# Editing an antibody Fv against a HicB-like antitoxin domain

The surface covered by this antibody Fv lay across a helix of the target, a neighbouring run of strands and the loops beside them. Acidic side chains surrounded a small hydrophobic patch. The target was a HicB-like antitoxin domain-containing protein, from a toxin-antitoxin system. All structures and binding verdicts here came from computation, and none from experiment.

Target sequence: MEETYRFSAVVQKEGKWYVSWCPELDIASQGETIEEAIENLKEALELYLEDEDAQIPAAGQVFTTTVEVSSHAKTSHPVSS

Starting design: VH: QVQLVQSGAEVKKPGSSVKVSCKASGGSSNRNVISWVRQAPGQGLEWMGWIIVTKGKTNYAQKFQGRVIITADESSNTAYMELNSLKSEDTAVYYCAKLKVDKDPDERGGRALLFDIWGQGTMVTVSS VL: DIVLTQTPLSLPVSLGDQASISCRSSQSLLLGGGSYQLHWYLQKPGQSPKLLIYKVSNRFSGVPDRFSGSGSGTDFTLKISRVEAEDLGVYFCSQTLNPKSFTFGAGTKLELK

The two are predicted to dock like this:
Amino acid sequence: MEETYRFSAVVQKEGKWYVSWCPELDIASQGETIEEAIENLKEALELYLEDEDAQIPAAGQVFTTTVEVSSHAKTSHPVSS
Amino acid sequence: QVQLVQSGAEVKKPGSSVKVSCKASGGSSNRNVISWVRQAPGQGLEWMGWIIVTKGKTNYAQKFQGRVIITADESSNTAYMELNSLKSEDTAVYYCAKLKVDKDPDERGGRALLFDIWGQGTMVTVSS
Amino acid sequence: DIVLTQTPLSLPVSLGDQASISCRSSQSLLLGGGSYQLHWYLQKPGQSPKLLIYKVSNRFSGVPDRFSGSGSGTDFTLKISRVEAEDLGVYFCSQTLNPKSFTFGAGTKLELK
Repeated sequence: MEETYRFSAVVQKEGKWYVSWCPELDIASQGETIEEAIENLKEALELYLEDEDAQIPAAGQVFTTTVEVSSHAKTSHPVSS
Repeated sequence: QVQLVQSGAEVKKPGSSVKVSCKASGGSSNRNVISWVRQAPGQGLEWMGWIIVTKGKTNYAQKFQGRVIITADESSNTAYMELNSLKSEDTAVYYCAKLKVDKDPDERGGRALLFDIWGQGTMVTVSS
Repeated sequence: DIVLTQTPLSLPVSLGDQASISCRSSQSLLLGGGSYQLHWYLQKPGQSPKLLIYKVSNRFSGVPDRFSGSGSGTDFTLKISRVEAEDLGVYFCSQTLNPKSFTFGAGTKLELK
């Protein structure tokens, strides 16, 4: 029976390249477009999974979110009275 | 411990096809990615494509797209490379090589795609 | 396709010499924040190619430490500190940045003077 694995893909622009990263397997790839970077990542993941030493992580272990972080300015904003 | 053994030399006429086999044995697993690389006499190496033996999935170099067909028989752990519409320029030694993914645990995102084990090569001569 | 240009194409040496082989890429071989995907293979006379160095500077299993690799960006070098007879043959650089497109340099023949 064929199995389909779902892995996370994180894409960041680095100069003219898009770098794709799979956190579950810690494998990266890249491309000149987002689509190419993801396609190249899929190919790299498929090749890796055929390696006799490949370890497949448990499903559902990656979550993404945003956090708000404040930073102190060197000067305070004036307060109106 | 994996060994790759290829089929014997072939002499072909222009316009015909050739099919070279590559049998993998001696590994702890039947999971292999087999790449094909050729070398014309006195020339460099040209990558032709690869196949994931267990899945039959292939990728071909653009130069050979439409002329090369790479297949596999998972039960015998054998890959095949068929090159069609042969020309004299296709005279070369054809190698199969195992493609290994080297994953560096100390490097984020690190991986290398390496040809770590090679077959003995198959000479294909195309002459009229 | 990424073009790899090797120099020299022929390198005559005496045994015991230091040898240096250059490989230049038509574009950066850096894989997104990681390592350069540049590898070296040696093909001895009458033999299949064998992996020698991967990711610029890592020696493959069984490769003597007289072989070293260096480089970054688009410029890479393989050095042999003391050439031995078993080192004679053709050296190829190779890149594997894109899993759907692999290329090799034209080769550098290391041969006796």

Binder residues are marked VH or VL, and unmarked residues belong to the target. Numbering is sequential along each chain. Each mutant was compared with the parent sequence, meaning the best design up to that point.

## VH arginine 31 to lysine, VL asparagine 98 to threonine

VH Arg31 hydrogen-bonded to the Leu49 backbone and rested against Glu50, while VL Asn98 only grazed Asn40. Changing them to lysine and threonine was predicted to be tolerated, and the parent sequence stayed. The lysine reproduced the arginine's contacts, suggesting that either long, basic side chain could serve. The threonine remained marginal, and VL Lys100 gained a salt bridge to Glu43.

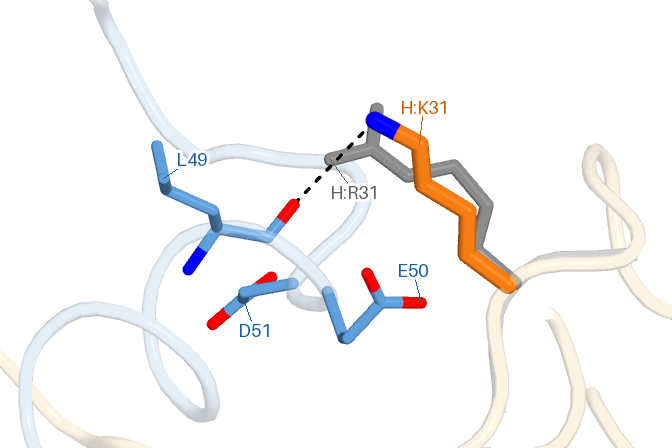
VH arginine 31 to lysine beside Leu49, Glu50 and Asp51, with the old side chain gray, the new one orange and target residues blue. Dashes in these pictures mark polar contacts in a single prediction; a bond that most other predictions lack is treated as absent in the text.

## VH glycine 110 to proline, VL asparagine 98 to threonine

VH Gly110 brushed Asp26, and VL Asn98 brushed Asn40. Proline and threonine in their places were predicted to be advantageous, and this mutant became the parent sequence. The proline met Ala28, the threonine met Gln30, and VH Arg111 gained a hydrogen bond to the Leu25 backbone. Proline restricts backbone motion and may have steadied CDR-H3 against the strand. The threonine's earlier neutral showing pointed toward the proline, without isolating it.

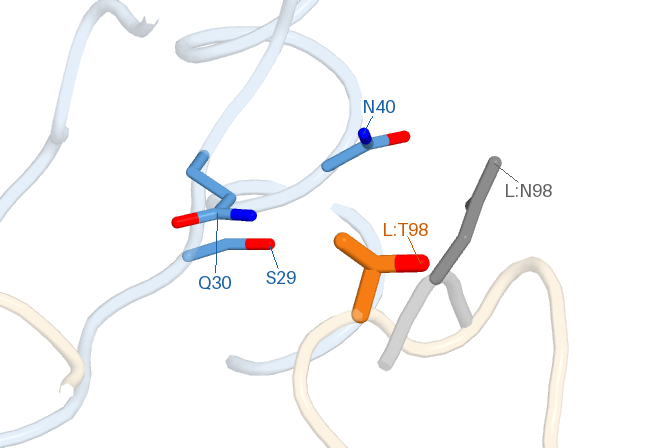
VL asparagine 98 to threonine, with Ser29, Gln30 and Asn40.

## VH threonine 54 to serine, VL leucine 97 to isoleucine

VH Thr54 hydrogen-bonded to Glu50, and VL Leu97 lay at the fringe of Ser29 and Gln30. With serine and isoleucine substituted, the prediction hardly moved, so the edits were tolerated but not kept. Serine preserved the hydroxyl and its bond, apparently with little need for the methyl group. The isoleucine sat more closely against Gln30.

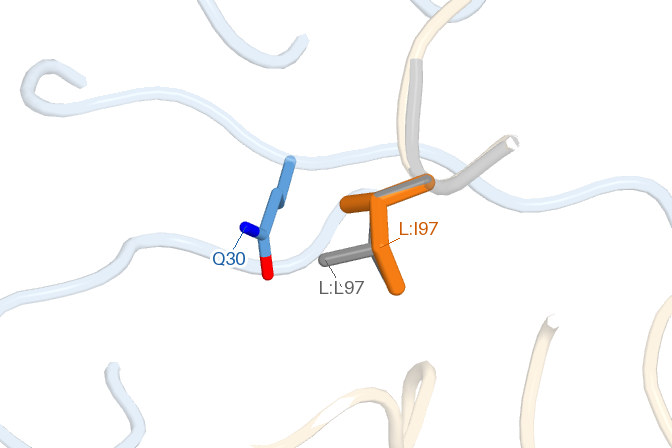
VL leucine 97 to isoleucine, with Gln30.

## VH asparagine 32 to tyrosine, VH valine 33 to alanine

VH Asn32 scarcely reached Glu50, whereas VH Val33 leaned on both Leu47 and Glu50. The tyrosine and alanine pair was predicted to be tolerated, leaving the parent sequence unchanged. Neither new side chain made much contact, but VH Ile52 regained a contact with Glu46, which may have offset the valine's lost packing.

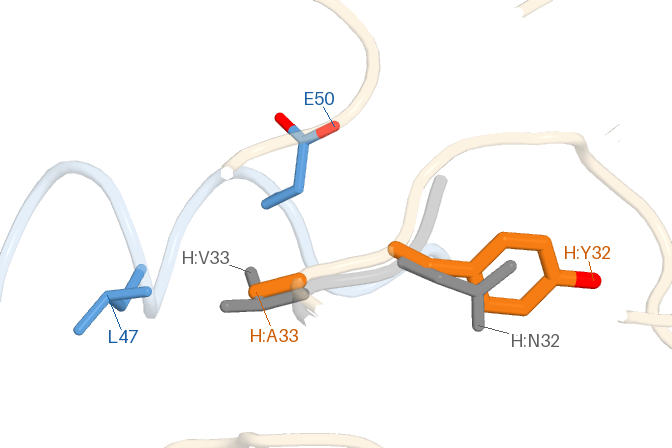
VH valine 33 to alanine and asparagine 32 to tyrosine, with Leu47 and Glu50.

## VH valine 33 to leucine, VH tryptophan 50 to tyrosine

Both residues faced the helix, VH Val33 at Leu47 and Glu50 and VH Trp50 at Glu43 and Leu47. Leucine and tyrosine were predicted to be severely damaging and were discarded. The leucine retained only Leu47, while the tyrosine kept the tryptophan's partners and added a hydrogen bond to Glu43. These contacts did not explain so large a loss, though crowding by leucine or the smaller aromatic ring could have contributed.

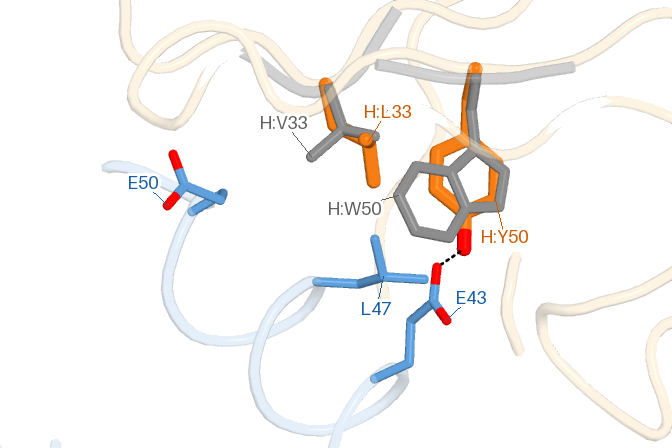
VH tryptophan 50 to tyrosine and valine 33 to leucine, with Glu43, Leu47 and Glu50.

## VH arginine 111 to lysine, VH leucine 113 to isoleucine

VH Arg111 bonded to the backbones of Leu25 and Asp26 and lay against Ile27. VH Leu113 made only glancing contact with Leu47. Lysine and isoleucine proved advantageous in the prediction, and both were carried forward. The lysine kept the arginine's contacts and added Tyr48, while the isoleucine settled against Leu47. Better coverage of the hydrophobic patch plausibly outweighed the loss of contacts from VH Leu99 to Leu47 and VH Lys100 to Asp51.

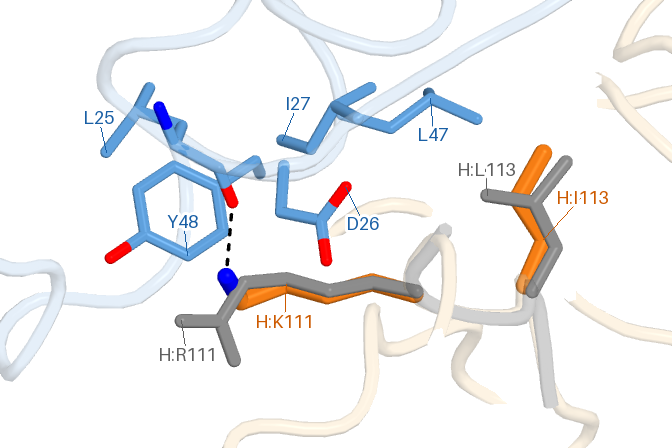
VH arginine 111 to lysine and leucine 113 to isoleucine, with Leu25, Asp26, Ile27, Leu47 and Tyr48.

## VH tryptophan 50 to arginine, VL leucine 97 to lysine

VH Trp50 covered Glu43 and Leu47, and VL Leu97 rested on Gln30. The mutant carrying arginine and lysine was set aside, as the pair was predicted to be damaging. The arginine formed a salt bridge with Glu43, and the lysine hydrogen-bonded to Gln30. However, VH Lys57 lost its own bridge to Glu43, and VH Ile113 left Leu47. The added charge may simply have displaced an existing partner at the expense of hydrophobic packing.

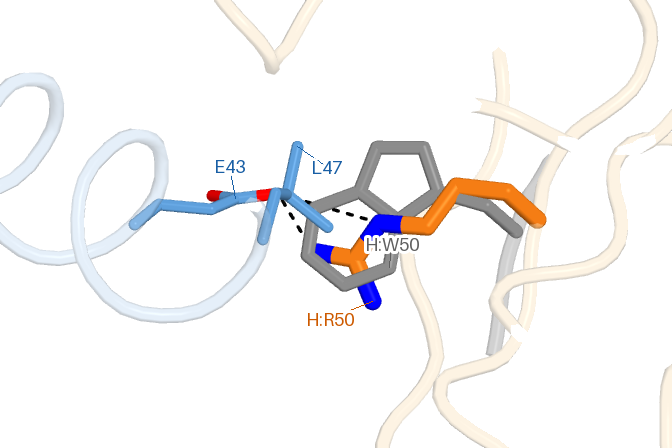
VH tryptophan 50 to arginine, with Glu43 and Leu47.

## VH proline 110 to glycine, VL threonine 98 to asparagine

VH Pro110 lay against Ala28 and VL Thr98 against Gln30. Restoring the original glycine and asparagine was predicted to be severely damaging, and the parent sequence stood. The mutant could not be placed reliably on the target, so its contacts were unknown. The result supported the earlier pair of edits without separating them.

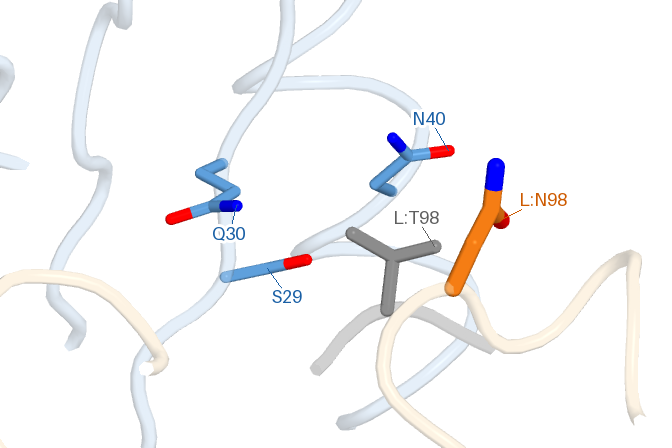
VL threonine 98 to asparagine, with Ser29, Gln30 and Asn40.

## VH proline 110 to glycine, VH isoleucine 113 to leucine

VH Pro110 touched Ala28, and VH Ile113 touched Leu47. Reverting them to glycine and leucine was also predicted to be very damaging, and neither was kept. Leucine still reached Leu47, and the backbones of VH Gly109 and VH Gly110 bonded to Asp26, but VH Lys111 lost Tyr48. Both mutants that removed the proline fared badly, consistent with a role in shaping the loop.

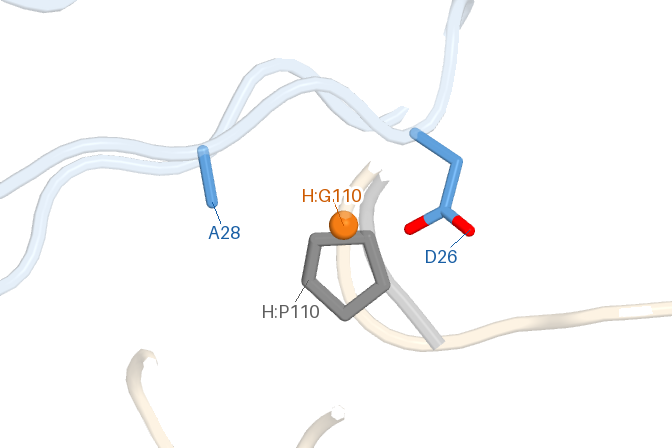
VH proline 110 to glycine, with Asp26 and Ala28.

## VH valine 33 to alanine, VL leucine 97 to isoleucine

VH Val33 contacted Leu47 and Glu50, and VL Leu97 contacted Gln30. Alanine and isoleucine, each tried earlier with another partner, were together predicted to be advantageous and entered the parent sequence. The isoleucine kept Gln30, while the alanine largely withdrew from the target. VH Ile52 regained Glu46, VH Leu99 regained Leu47, and VH Lys100 again bridged to Asp51. The smaller residue may have let its neighbours approach the helix, although neither edit was tested alone.

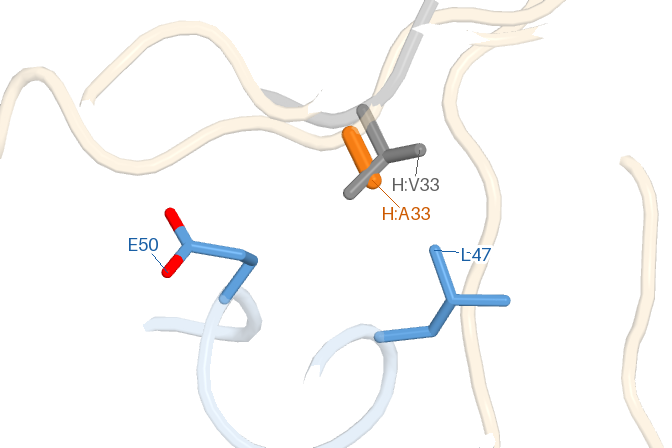
VH valine 33 to alanine, with Leu47 and Glu50.

## VH serine 28 to glycine, VL glycine 32 to aspartate

VH Ser28 bonded to Glu52 through both backbone and hydroxyl, and VL Gly32 skimmed Val19. A damaging effect was predicted for the glycine and aspartate pair, which was dropped. The glycine retained only the backbone bond. The aspartate reached Val19 and Trp21 but came near Glu14, so repulsion, the missing hydroxyl or both could have been responsible.

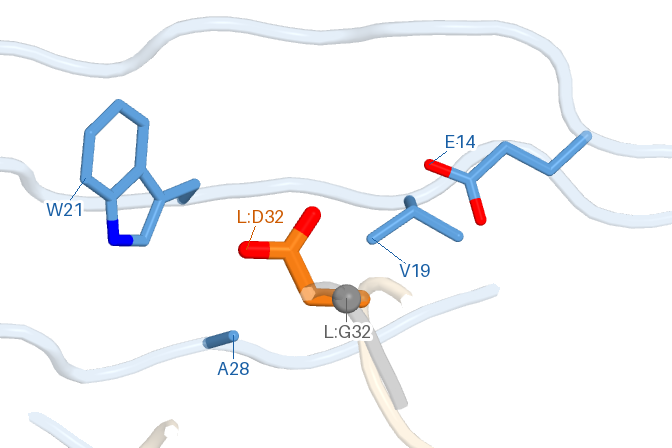
VL glycine 32 to aspartate, with Glu14, Val19, Trp21 and Ala28.

## VH lysine 103 to tyrosine, VH glycine 109 to arginine

VH Lys103 formed a salt bridge with Asp26, which VH Gly109 only brushed. Tyrosine and arginine at these positions were predicted to be highly damaging and went no further. The tyrosine found no lasting contact, and the arginine took over the bridge. Supplying the charge from elsewhere in the loop was apparently insufficient, perhaps because replacing glycine strained the backbone.

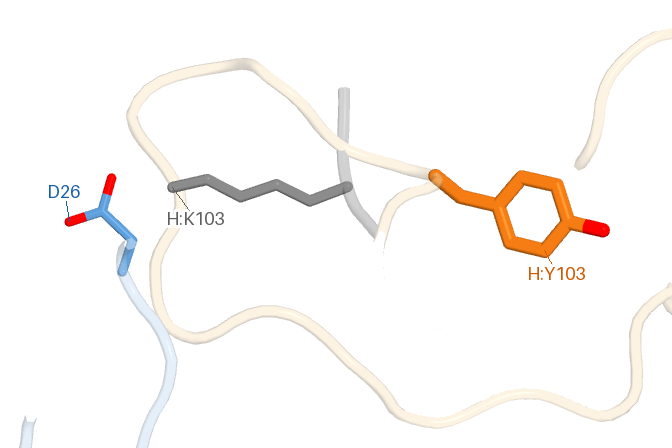
VH lysine 103 to tyrosine, with Asp26.

## VH lysine 100 to glutamate, VL threonine 98 to serine

VH Lys100 paired with Asp51, and VL Thr98 lay against Gln30. The prediction for glutamate and serine was severe damage, so the parent sequence remained. The glutamate put a negative charge beside Asp51, and VH Lys103 abandoned Asp26 for that aspartate. Charge reversal was the likelier cause, although the serine also lost Gln30.

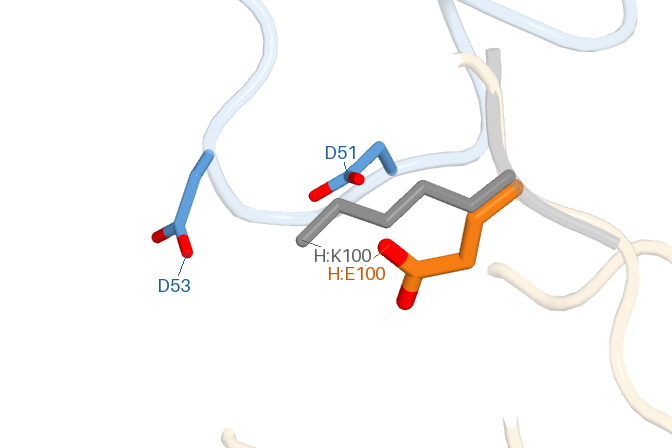
VH lysine 100 to glutamate, with Asp51 and Asp53.

## VH glycine 109 to aspartate, VL isoleucine 97 to valine

VH Gly109 sat at the edge of Asp26, and VL Ile97 rested on Gln30. Aspartate and valine were predicted to be damaging and were not adopted. Valine kept Gln30 and the aspartate made little contact, but VH Lys103 lost its bridge to Asp26. An acid here may have distracted the lysine or, as suspected for arginine, disturbed a loop shape that suited glycine.

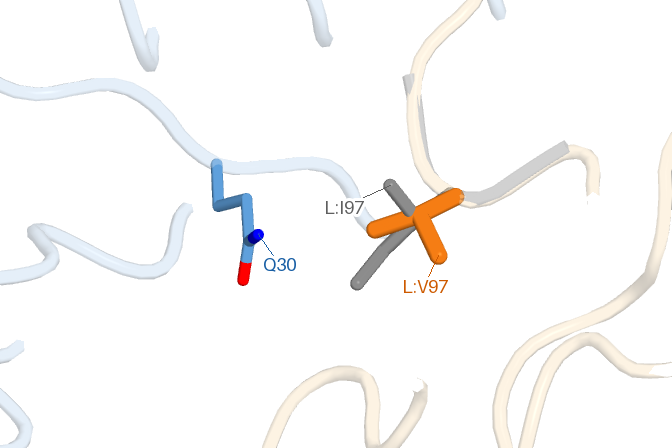
VL isoleucine 97 to valine, with Gln30.

## VH threonine 54 to aspartate, VH leucine 99 to lysine

VH Thr54 donated a hydrogen bond to Glu50, and VH Leu99 lay against Leu47. Exchanging them for aspartate and lysine was predicted to be strongly damaging, and the mutant was discarded. The aspartate faced Glu50 with a like charge. The lysine still touched Leu47, but VH Val101 lost Ile27 and Leu47, and the VH Lys100 bridge broke. Either edit could have been costly.

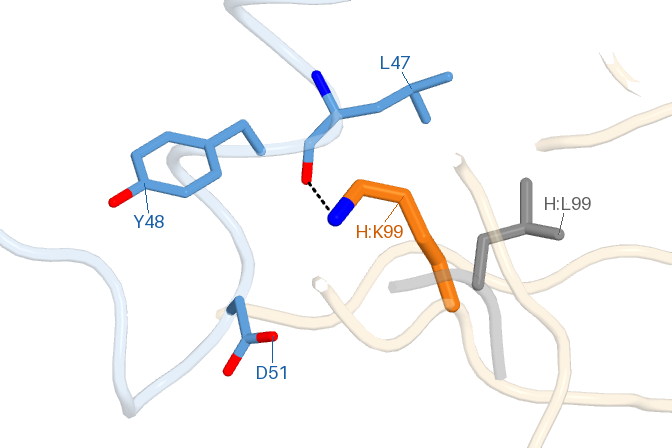
VH leucine 99 to lysine, with Leu47, Tyr48 and Asp51.

## VH serine 28 to alanine, VH leucine 99 to arginine

VH Ser28 hydrogen-bonded to Glu52, and VH Leu99 contacted Leu47. Alanine and arginine were likewise predicted to be severely damaging and were not retained. The alanine lost the bonds to Glu52. The arginine touched Leu47 and Tyr48 and bonded to the Leu47 backbone, yet VH Val101 and VH Lys100 suffered the same losses as with lysine. That repetition suggested that a long, charged side chain here disrupted its neighbours.

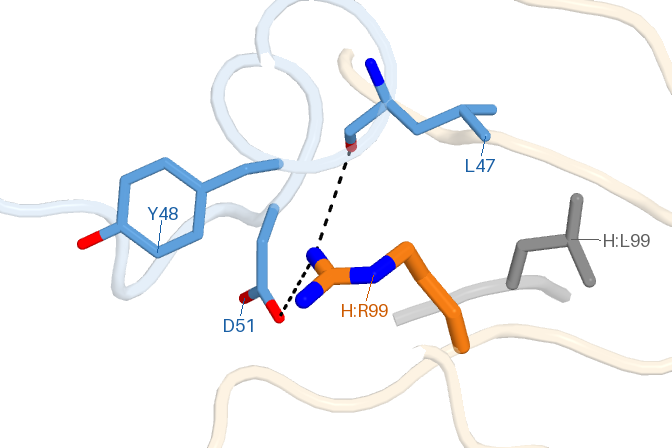
VH leucine 99 to arginine, with Leu47, Tyr48 and Asp51.

## VH leucine 99 to valine, VL isoleucine 97 to threonine

VH Leu99 met Leu47, and VL Ile97 met Gln30. Shortening them to valine and threonine was predicted to be damaging, and the parent sequence was kept. The valine still reached Leu47, but the threonine only grazed Ser29 and Gln30, and VH Lys100 sat less closely against Asp51. Reduced nonpolar bulk at either site could have loosened the fit.

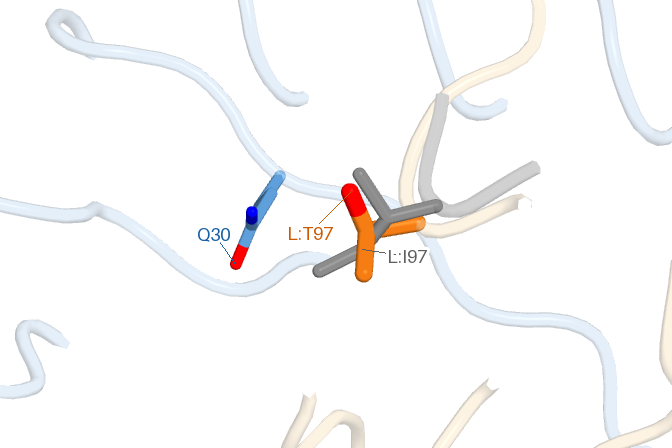
VL isoleucine 97 to threonine, with Gln30.

## The final design

The best design carried VH Ala33, Pro110, Lys111 and Ile113, together with VL Ile97 and Thr98. It was predicted to bind far better than the starting design, with a confidently modelled interface.

Final design: VH: QVQLVQSGAEVKKPGSSVKVSCKASGGSSNRNAISWVRQAPGQGLEWMGWIIVTKGKTNYAQKFQGRVIITADESSNTAYMELNSLKSEDTAVYYCAKLKVDKDPDERGPKAILFDIWGQGTMVTVSS VL: DIVLTQTPLSLPVSLGDQASISCRSSQSLLLGGGSYQLHWYLQKPGQSPKLLIYKVSNRFSGVPDRFSGSGSGTDFTLKISRVEAEDLGVYFCSQTITPKSFTFGAGTKLELK

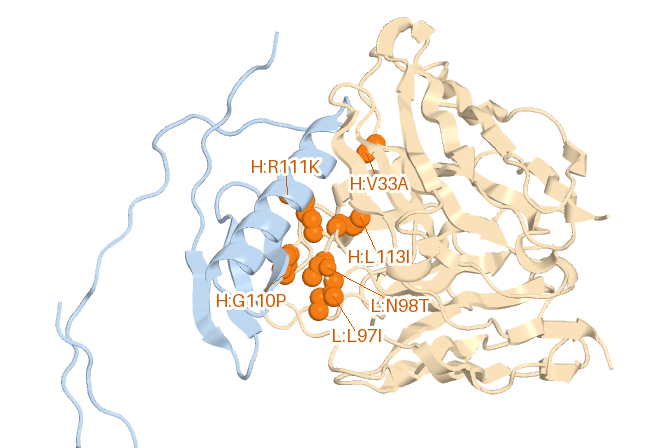
The final complex, with the target pale blue, the binder pale orange and side chains that differ from the start shown as orange spheres.

## What this target wanted from a binder

The predictions favored nonpolar coverage of Leu47 by VH Trp50, Ile52, Leu99, Val101 and Ile113, with a small residue at VH position 33. Along the strand, they favored VH Pro110 against Ile27 and Ala28, and VH Lys111 bonding to the target backbone while reaching Tyr48. VL Leu31, Ile97 and Thr98 covered Gln30.

Around this centre, the favored design matched acids with lysines: VH Lys55 and Lys57 at Glu46, VH Lys57 and VL Lys100 at Glu43, VH Lys100 at Asp51, and VH Lys103 at Asp26. Hydroxyls at VH positions 28 and 54 served Glu52 and Glu50.

The predictions disfavored mutants that put acids near the target's carboxylates, replaced VH Trp50 or Leu99, or altered VH Gly109 or Pro110, although these edits always came in pairs. Even on so acidic a surface, they favored keeping positive charge around the rim and out of the hydrophobic contacts with Leu47.